How can a small helical protein grip a surface that mixes oily rings, exposed backbone and charged side chains? It must cover the nonpolar parts while giving partners to the polar groups it takes away from water. The target here is a PRC-barrel domain containing protein from Burkholderiaceae.

Target: MTTLHTPDRPVDDGNGGKLVEHDSGDEPGPMVTTTDGLKGSKIVASDGEDVGSVFDIVLDLHHGRIAYAVASSGGTGEMLCAIPWNAMKYDIGDKSFHLDVTAAHVKGTPGFDDEHWPVMTQSRWGMSLHQYYNRTPYWVAG

Starting binder: SELEELFEKLEEIFEKLEELLSSKDNEEEDAEKAEEAFEEIEEVYEEAKELAKDEENAEENLKSLNNIKQEFQIKYHYFKEKQAAARARRAAQ

This is the structural model for those sequences.
Amino acid sequence: MTTLHTPDRPVDDGNGGKLVEHDSGDEPGPMVTTTDGLKGSKIVASDGEDVGSVFDIVLDLHHGRIAYAVASSGGTGEMLCAIPWNAMKYDIGDKSFHLDVTAAHVKGTPGFDDEHWPVMTQSRWGMSLHQYYNRTPYWVAG
Amino acid sequence: SELEELFEKLEEIFEKLEELLSSKDNEEEDAEKAEEAFEEIEEVYEEAKELAKDEENAEENLKSLNNIKQEFQIKYHYFKEKQAAARARRAAQ
């Protein structure tokens, strides 16, 4: 089965930088963006419900990985939740992130505000969150 | 100290919960034990939180307790979803 490639929107870095679109028919090239390019992206649950937008991106500097997206349901930083990066898939067609769980499932995780983030370097917290999303922790798989 | 004892008690309850939550189905007895454990965690957490406010290293201890609260809330919702799924399977039989 041939996979059709849809051109990516260029990434604007303020100095005219652009993503190189790749249309070879073999495999697409890298899909890259900046964290500013991700912030505000819509997050859609498996039942089609909007669960919020990307508020921030958490990087694991030790493993060189993206650990979590922090989603905001209100856009104000008062209602945040963490979603494992490996639980989301980006859809270029609608420029949003998609989950394989319902909105009710996402809302079952505890929220926090921008002043009281959980300590995300604690492995047990991260393991519990990944288990909740039916994912292996990214630091174990990689 | 009394705060250290409360942290140790929380760890013991989490270990018991992990065992209970590892079952394939939530049997009625295991479900009752899990509910009791979640209630106990909440009580011990609230006691530890109040004690930590008045002790040296309050900021560090309260951050640790916040993570414990986050974790037990995640586990509680996971448990409730498993419980609902088990009830749905029994009702379909």
């Amino acid at each position: 089965m041939t996979t059709l490639h849809t051109p990516d929107r260029p990434v604007d870095d303020g100095n005219g930088g652009k993503l190189v679109e790749h249309d070879s028919g073999d495999e697409p090239g890298p899909m890259v963006t900046t964290t500013d390019g991700l912030k505000g992206s819509k997050i859609v649950a498996s039942d089609g419900e909007d669960v919020g937008s990307v508020f921030d991106i958490v990087l694991d500097l030790h493993h060189g990985r993206i650990a979590y997206a922090v989603a905001s349901s209100g856009g104000t930083g008062e209602m945040l939740c963490a979603i494992p990066w490996n639980a989301m898939k980006y859809d270029i067609g609608d420029k949003s992130f998609h989950l394989d769980v319902t909105a009710a499932h996402v809302k079952g995780t505890p929220g926090f505000d921008d002043e009281h983030w959980p300590v995300m370097t604690q492995s047990r917290w991260g393991m519990s969150l990944h288990q909740y999303y039916n994912r292996t922790p990214y630091w174990v798989a990689g | 100290s009394e705060l250290e004892e409360l942290f140790e008690k929380l760890e013991e309850i989490f270990e018991k919960l992990e065992e209970l939550l590892s079952s394939k189905d939530n049997e009625e007895e295991d479900a009752e034990k899990a509910e009791e454990a979640f209630e106990e965690i909440e009580e011990v957490y609230e006691e530890a939180k109040e004690l930590a406010k008045d002790e040296e290293n309050a900021e560090e201890n309260l951050k640790s307790l916040n993570n414990i609260k986050q974790e037990f809330q995640i586990k509680y919702h996971y448990f409730k979803e498993k419980q609902a799924a088990a009830r749905a399977r029994r009702a379909a039989q």

Every structure and outcome here is computed, and none comes from an assay. Each round mutates the binder's parent sequence, the best design so far, and the contact partners named are always target residues. The binder's third helix supplies the mutated positions from 63 to 81.

What do K63E and Y78I do in round 1? Lys63 grazes target Val119, and Tyr78 rests against Gln131 and Tyr132.

Result: The pair ranks far worse. Both replacements keep the same partners, and binder Asn66 gains a hydrogen bond to the His116 backbone, so the contacts do not explain the drop.

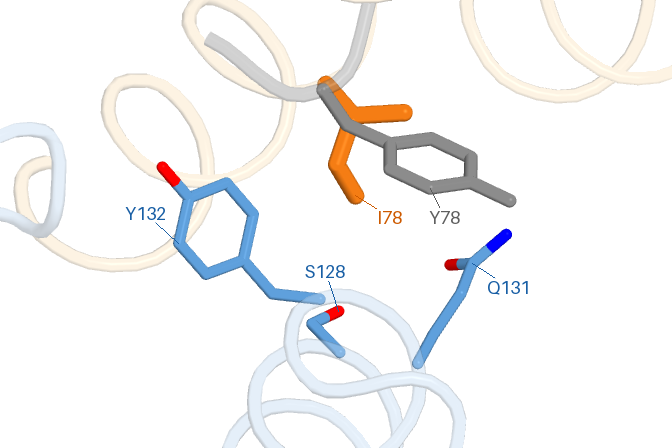
Y78I beside Gln131 and Tyr132, with the old side chain gray, the new one orange and target residues blue. These views use one predicted model apiece and draw its polar contacts as dashes; the text counts only contacts that most of the models share.

How does round 2 fare with N67S, Q70M, I74P and K75Y? Asn67 hydrogen-bonds to Gln122 and the Val119 backbone, Gln70 to the Gly111 backbone, and Lys75 to Ser128. Ile74 lies against Pro110, Ser128, Leu129 and Tyr132.

Result: Predicted binding is far weaker, and no reliable complex emerges. Proline probably disrupts the helix, and methionine cannot replace glutamine's hydrogen bonding.

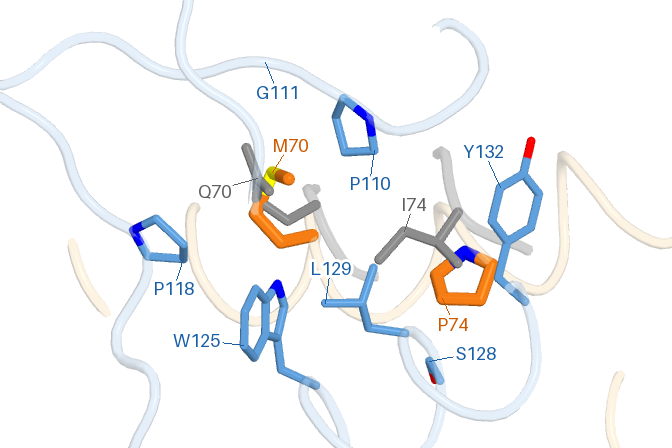
I74P and Q70M, overlaid on the parent's pose, near Pro110, Gly111 and Tyr132.

What follows from E11W and E81Q in round 3? Glu11, on the first helix, forms a salt bridge with Arg124, while Glu81 hydrogen-bonds to His105 and Tyr132.

Result: The variant ranks worse. Trp11 and Gln81 still touch Arg124 and His105 respectively, but packing alone may not repay the lost polar bonds.

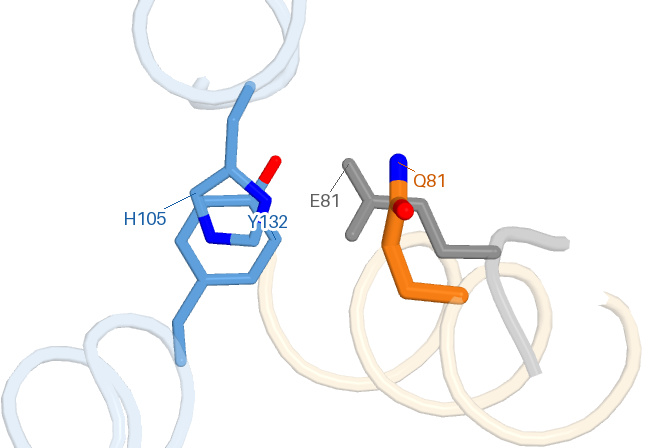
E81Q beside His105 and Tyr132.

What about S64A, I68F, K75F and H77K in round 4? Ser64 and Ile68 have no lasting partners. Lys75 bonds to Ser128, and His77 bonds to the Gly108 backbone while leaning on Tyr132.

Result: These mutations are predicted to be strongly deleterious. The binder's placement becomes uncertain, leaving the cause unclear.

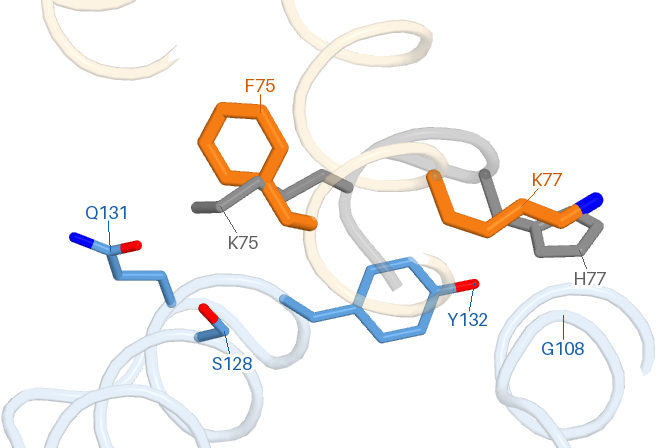
H77K and K75F near Gly108, Ser128 and Tyr132.

Round 5 combines N67A, Q73F, I74M and H77Y, with what effect? Gln73 touches Pro110, Ile74 sits by Leu129, and Asn67 and His77 bond to target backbone.

Result: The set is predicted to impair binding severely, with no dependable pose. Alanine's inability to make Asn67's hydrogen bonds may contribute.

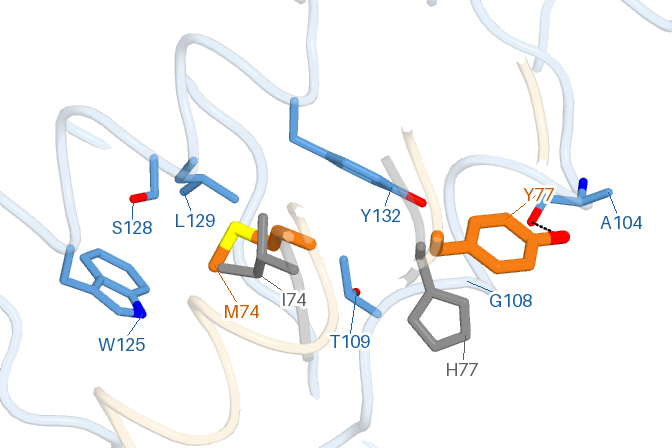
I74M and H77Y near Gly108, Leu129 and Tyr132.

How do N66D and Y78F compare in round 6? Asn66 brushes His116, Trp117 and Pro118, and Tyr78 covers Gln131 and Tyr132.

Result: Small as the changes are, the design ranks far worse and cannot be placed reliably. Either the added negative charge or the missing hydroxyl could be responsible.

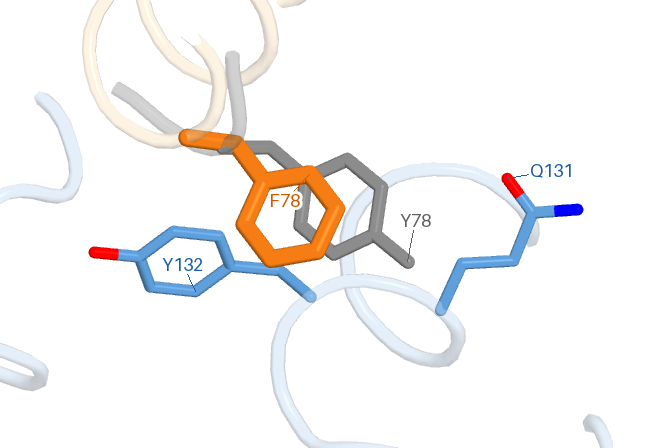
Y78F beside Gln131 and Tyr132.

What happens with N67P, Q70V, E71Q and Q73E in round 7? Asn67 and Gln70 bond to target loop backbone, Glu71 pairs with Arg124, and Gln73 meets Pro110.

Result: The variant is predicted to bind far more weakly, without a settled pose. Proline and valine both suit helices poorly, and neither side chain can form hydrogen bonds.

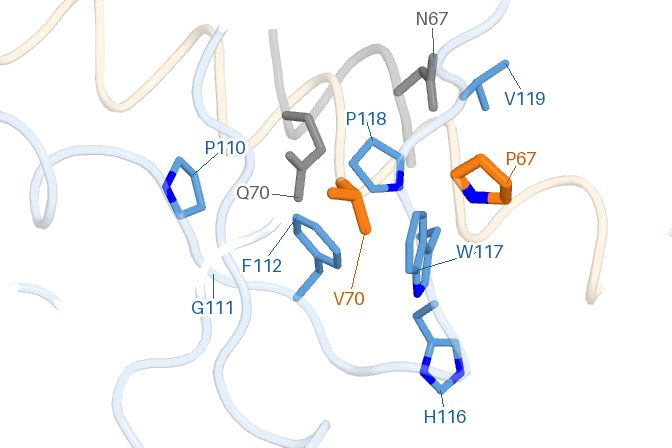
Q70V and N67P near Gly111, Pro118 and Val119.

Round 8 makes N67F and H77F, so what changes? Asn67 nestles against Pro118 and Val119, His77 against Gly108 and Tyr132, and both bond to backbone.

Result: The ranking is far worse, and the complex is uncertain. Phenyl rings may cover backbone polar groups without satisfying them.

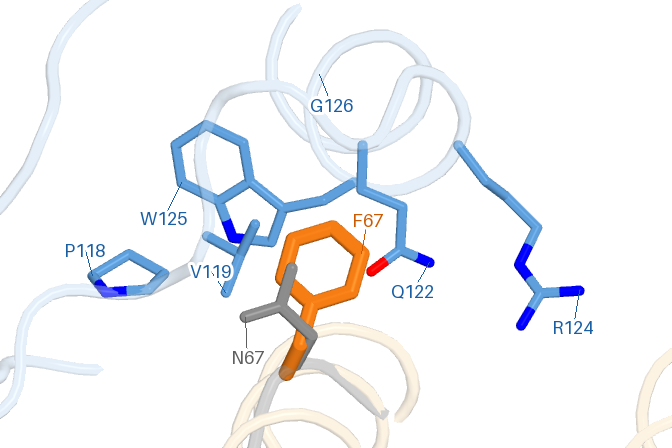
N67F, overlaid on the parent's pose, near Pro118, Val119 and Gln122.

Where do E11I, F14Y, Q70T and Q73W lead in round 9? On the first helix, Glu11 pairs with Arg124 and Phe14 skims it. Gln70 and Gln73 both touch Pro110.

Result: They are predicted to be highly deleterious, and no trustworthy arrangement appears. Threonine may be too short to reach the Gly111 backbone as Gln70 does.

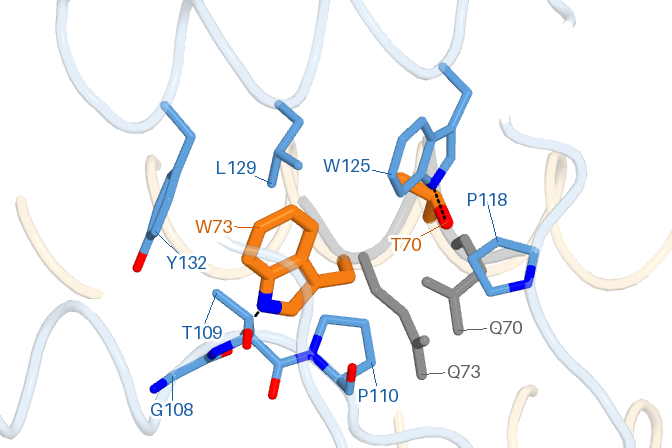
Q73W and Q70T near Pro110, Pro118 and Trp125.

What comes of E71R and Y78N in round 10? Glu71 forms a salt bridge with Arg124, and Tyr78 contacts Gln131 and Tyr132.

Result: The pair is predicted to be neutral, and the parent stays. Arg71 lies against Arg124, despite their like charges, and against Trp125, while Asn78 keeps only Tyr132. Extra packing by binder Glu11 and Lys63 may help offset the lost salt bridge and the hydrogen bonds lost at positions 77 and 81.

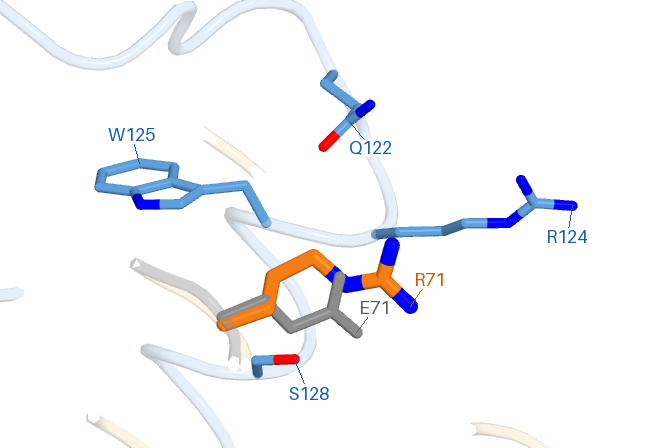
E71R beside Arg124 and Trp125.

And E71Q with K75R in round 11? Glu71 pairs with Arg124, and Lys75 bonds to Ser128.

Result: These conservative swaps rank far worse, with no convincing pose. Losing the salt bridge is an incomplete explanation, since round 10 tolerates that loss.

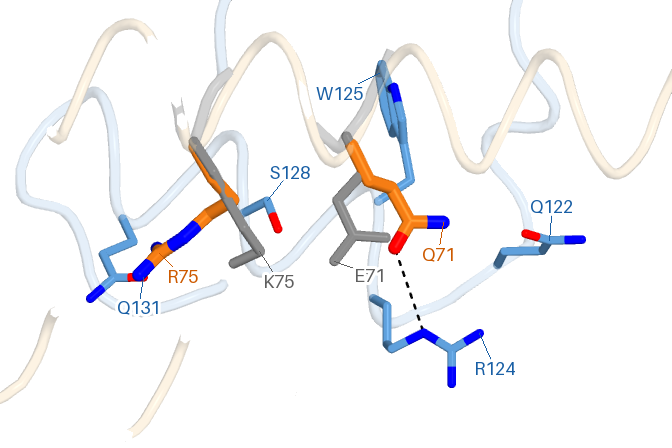
E71Q and K75R near Arg124, Ser128 and Gln131.

How do Q70F, E71N, Q73E and E81L perform in round 12? The original residues engage the Gly111 backbone, Arg124, Pro110 and His105, respectively.

Result: Predicted binding is greatly impaired, and the docking is unresolved. Removing several polar links together probably costs too much.

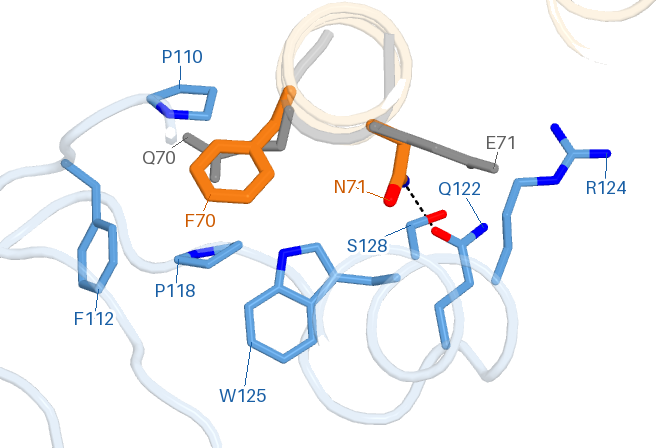
Q70F and E71N near Pro110, Pro118 and Arg124.

What do K9E, E35K, N66R and I74F bring in round 13? Lys9 and Glu35, on the first and second helices, lack steady target contacts. Asn66 grazes the His116 loop, and Ile74 meets Pro110, Ser128, Leu129 and Tyr132.

Result: The variant is predicted to bind more tightly and becomes the parent sequence. Arg66 rests on His116, and Phe74 exchanges Pro110 for Thr109 and Trp125. Binder Asn67 also reaches Trp125, and Lys75 bonds to Gln131. The larger ring plausibly fills this largely nonpolar patch better, though no mutation is tested alone.

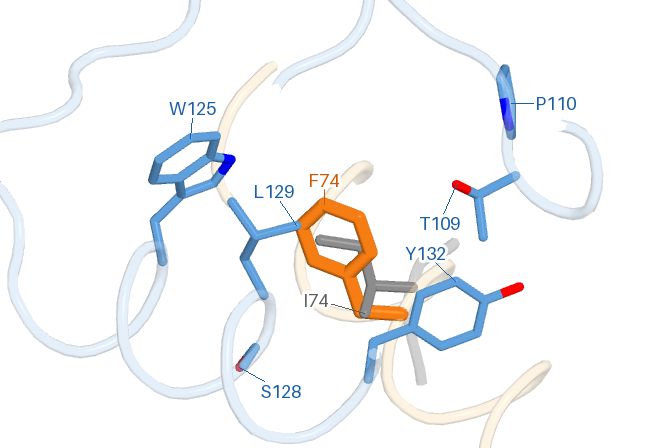
I74F among Thr109, Trp125, Leu129 and Tyr132.

Round 14 tries E11I, R66N, F74L and E81K, with what outcome? Glu11 pairs with Arg124, Arg66 touches His116, Phe74 lies against Leu129 and Tyr132, and Glu81 bonds to His105.

Result: The design ranks far worse and has no credible pose. Reduced packing at 66 and 74 and the loss of both acids could each contribute.

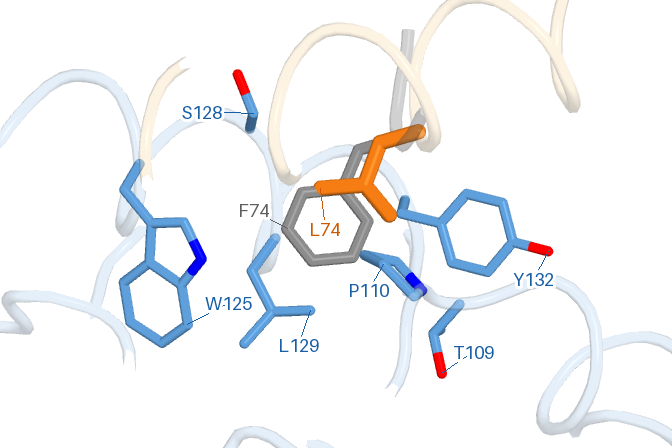
F74L near Trp125, Leu129 and Tyr132.

What is the effect of F14D, R66H, K75R and H77T in round 15? Phe14 touches Arg124, Arg66 touches His116, Lys75 contacts Ser128 and Gln131, and His77 leans on Tyr132.

Result: The combination is predicted to be deleterious. Asp14 pairs with Arg124, while His66, Arg75 and Thr77 hydrogen-bond to His116, Ser128 and Gly108 respectively. However, Arg75 brings positive charge close to Arg124, and binder Tyr78 loses Gln131, which may outweigh those gains.

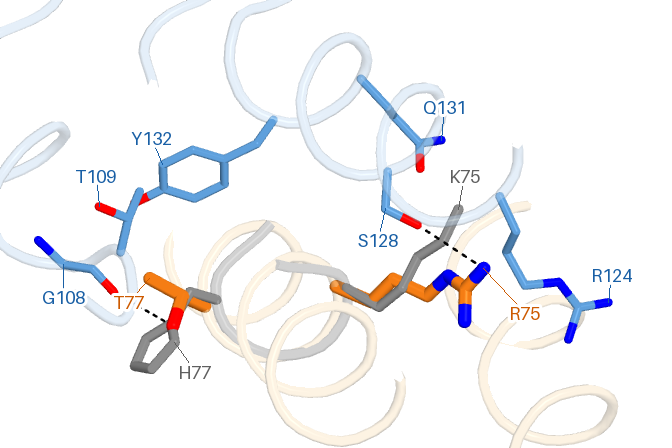
H77T and K75R near Gly108, Arg124 and Ser128.

How do K75A and H77Q play out in round 16? Lys75 touches Ser128 and bonds to Gln131, and His77 rests on Tyr132.

Result: The pair is predicted to improve binding and is carried into the parent sequence. Ala75 has no regular partner, while Gln77 fits against Gly108, Thr109 and Tyr132. Arg124 leaves binder Glu11 and Phe14 for Val44 and Glu47 on the second helix, and binder Glu71 gains Ser128. Trimming the lysine may let the helices settle differently, but the two mutations' effects cannot be separated.

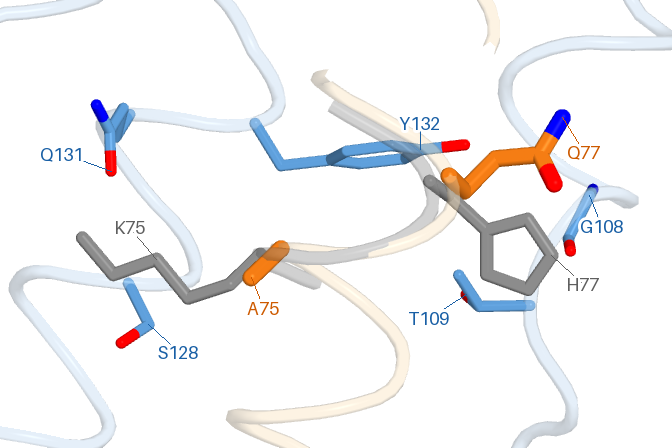
H77Q and K75A near Gly108, Thr109 and Tyr132.

What do R66N and F74T do in round 17? Arg66 lies on His116, and Phe74 spans Thr109, Ser128, Leu129 and Tyr132.

Result: The variant is predicted to bind far more weakly. Asn66 makes no steady contact, and Thr74 retains only Tyr132. The shorter side chains probably leave the surface underfilled.

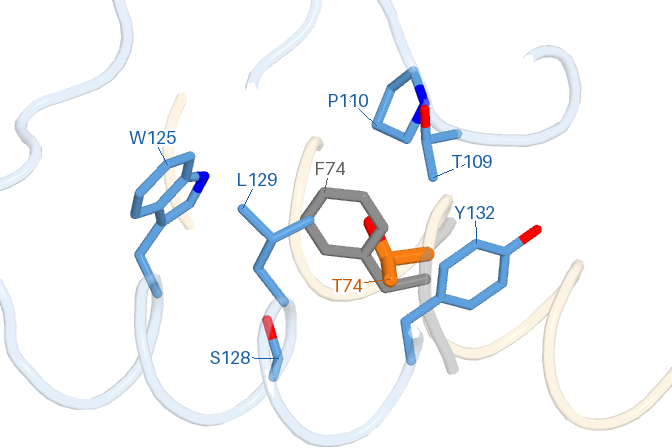
F74T near Thr109, Leu129 and Tyr132.

The best design overall comes from round 16 and carries K9E, E35K, N66R, I74F, K75A and H77Q. It ranks far better than the start, and its interface is predicted with confidence.

Final binder: SELEELFEELEEIFEKLEELLSSKDNEEEDAEKAKEAFEEIEEVYEEAKELAKDEENAEENLKSLRNIKQEFQFAYQYFKEKQAAARARRAAQ

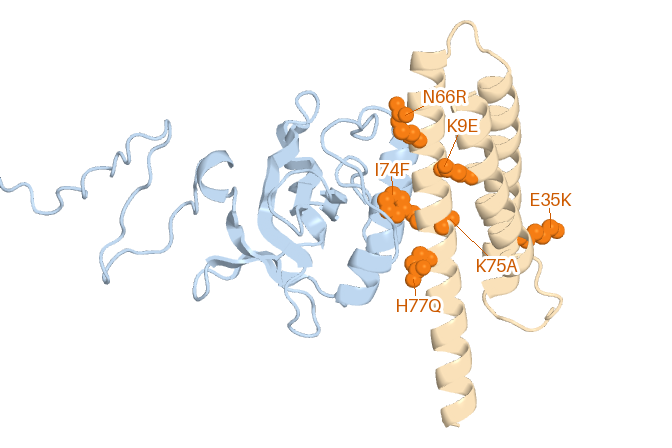
The final complex, with the target pale blue, the binder pale orange and side chains that differ from the start as orange spheres.

What, then, does this target want? The predictions favor a helix with a large aromatic residue at 74, against target Leu129 and Tyr132, and a long side chain such as Arg66 reaching His116. Around these, they favor polar partners: Asn67 for Gln122 and the Val119 backbone, Gln70 for Trp125 and the Gly111 backbone, and Glu81 for His105. Binder Gln73 covers Pro110, and Gln77 and Tyr78 flank Tyr132. Target Arg124 is met by the acids Glu47 and Glu71, although the acid at 71 appears replaceable in some settings, and position 75 can be small.

The predictions disfavor proline in the binding helix, a smaller residue in place of Phe74, and nonpolar replacements at 67 or 70. Because every round changes several residues, these preferences remain inferences from combinations.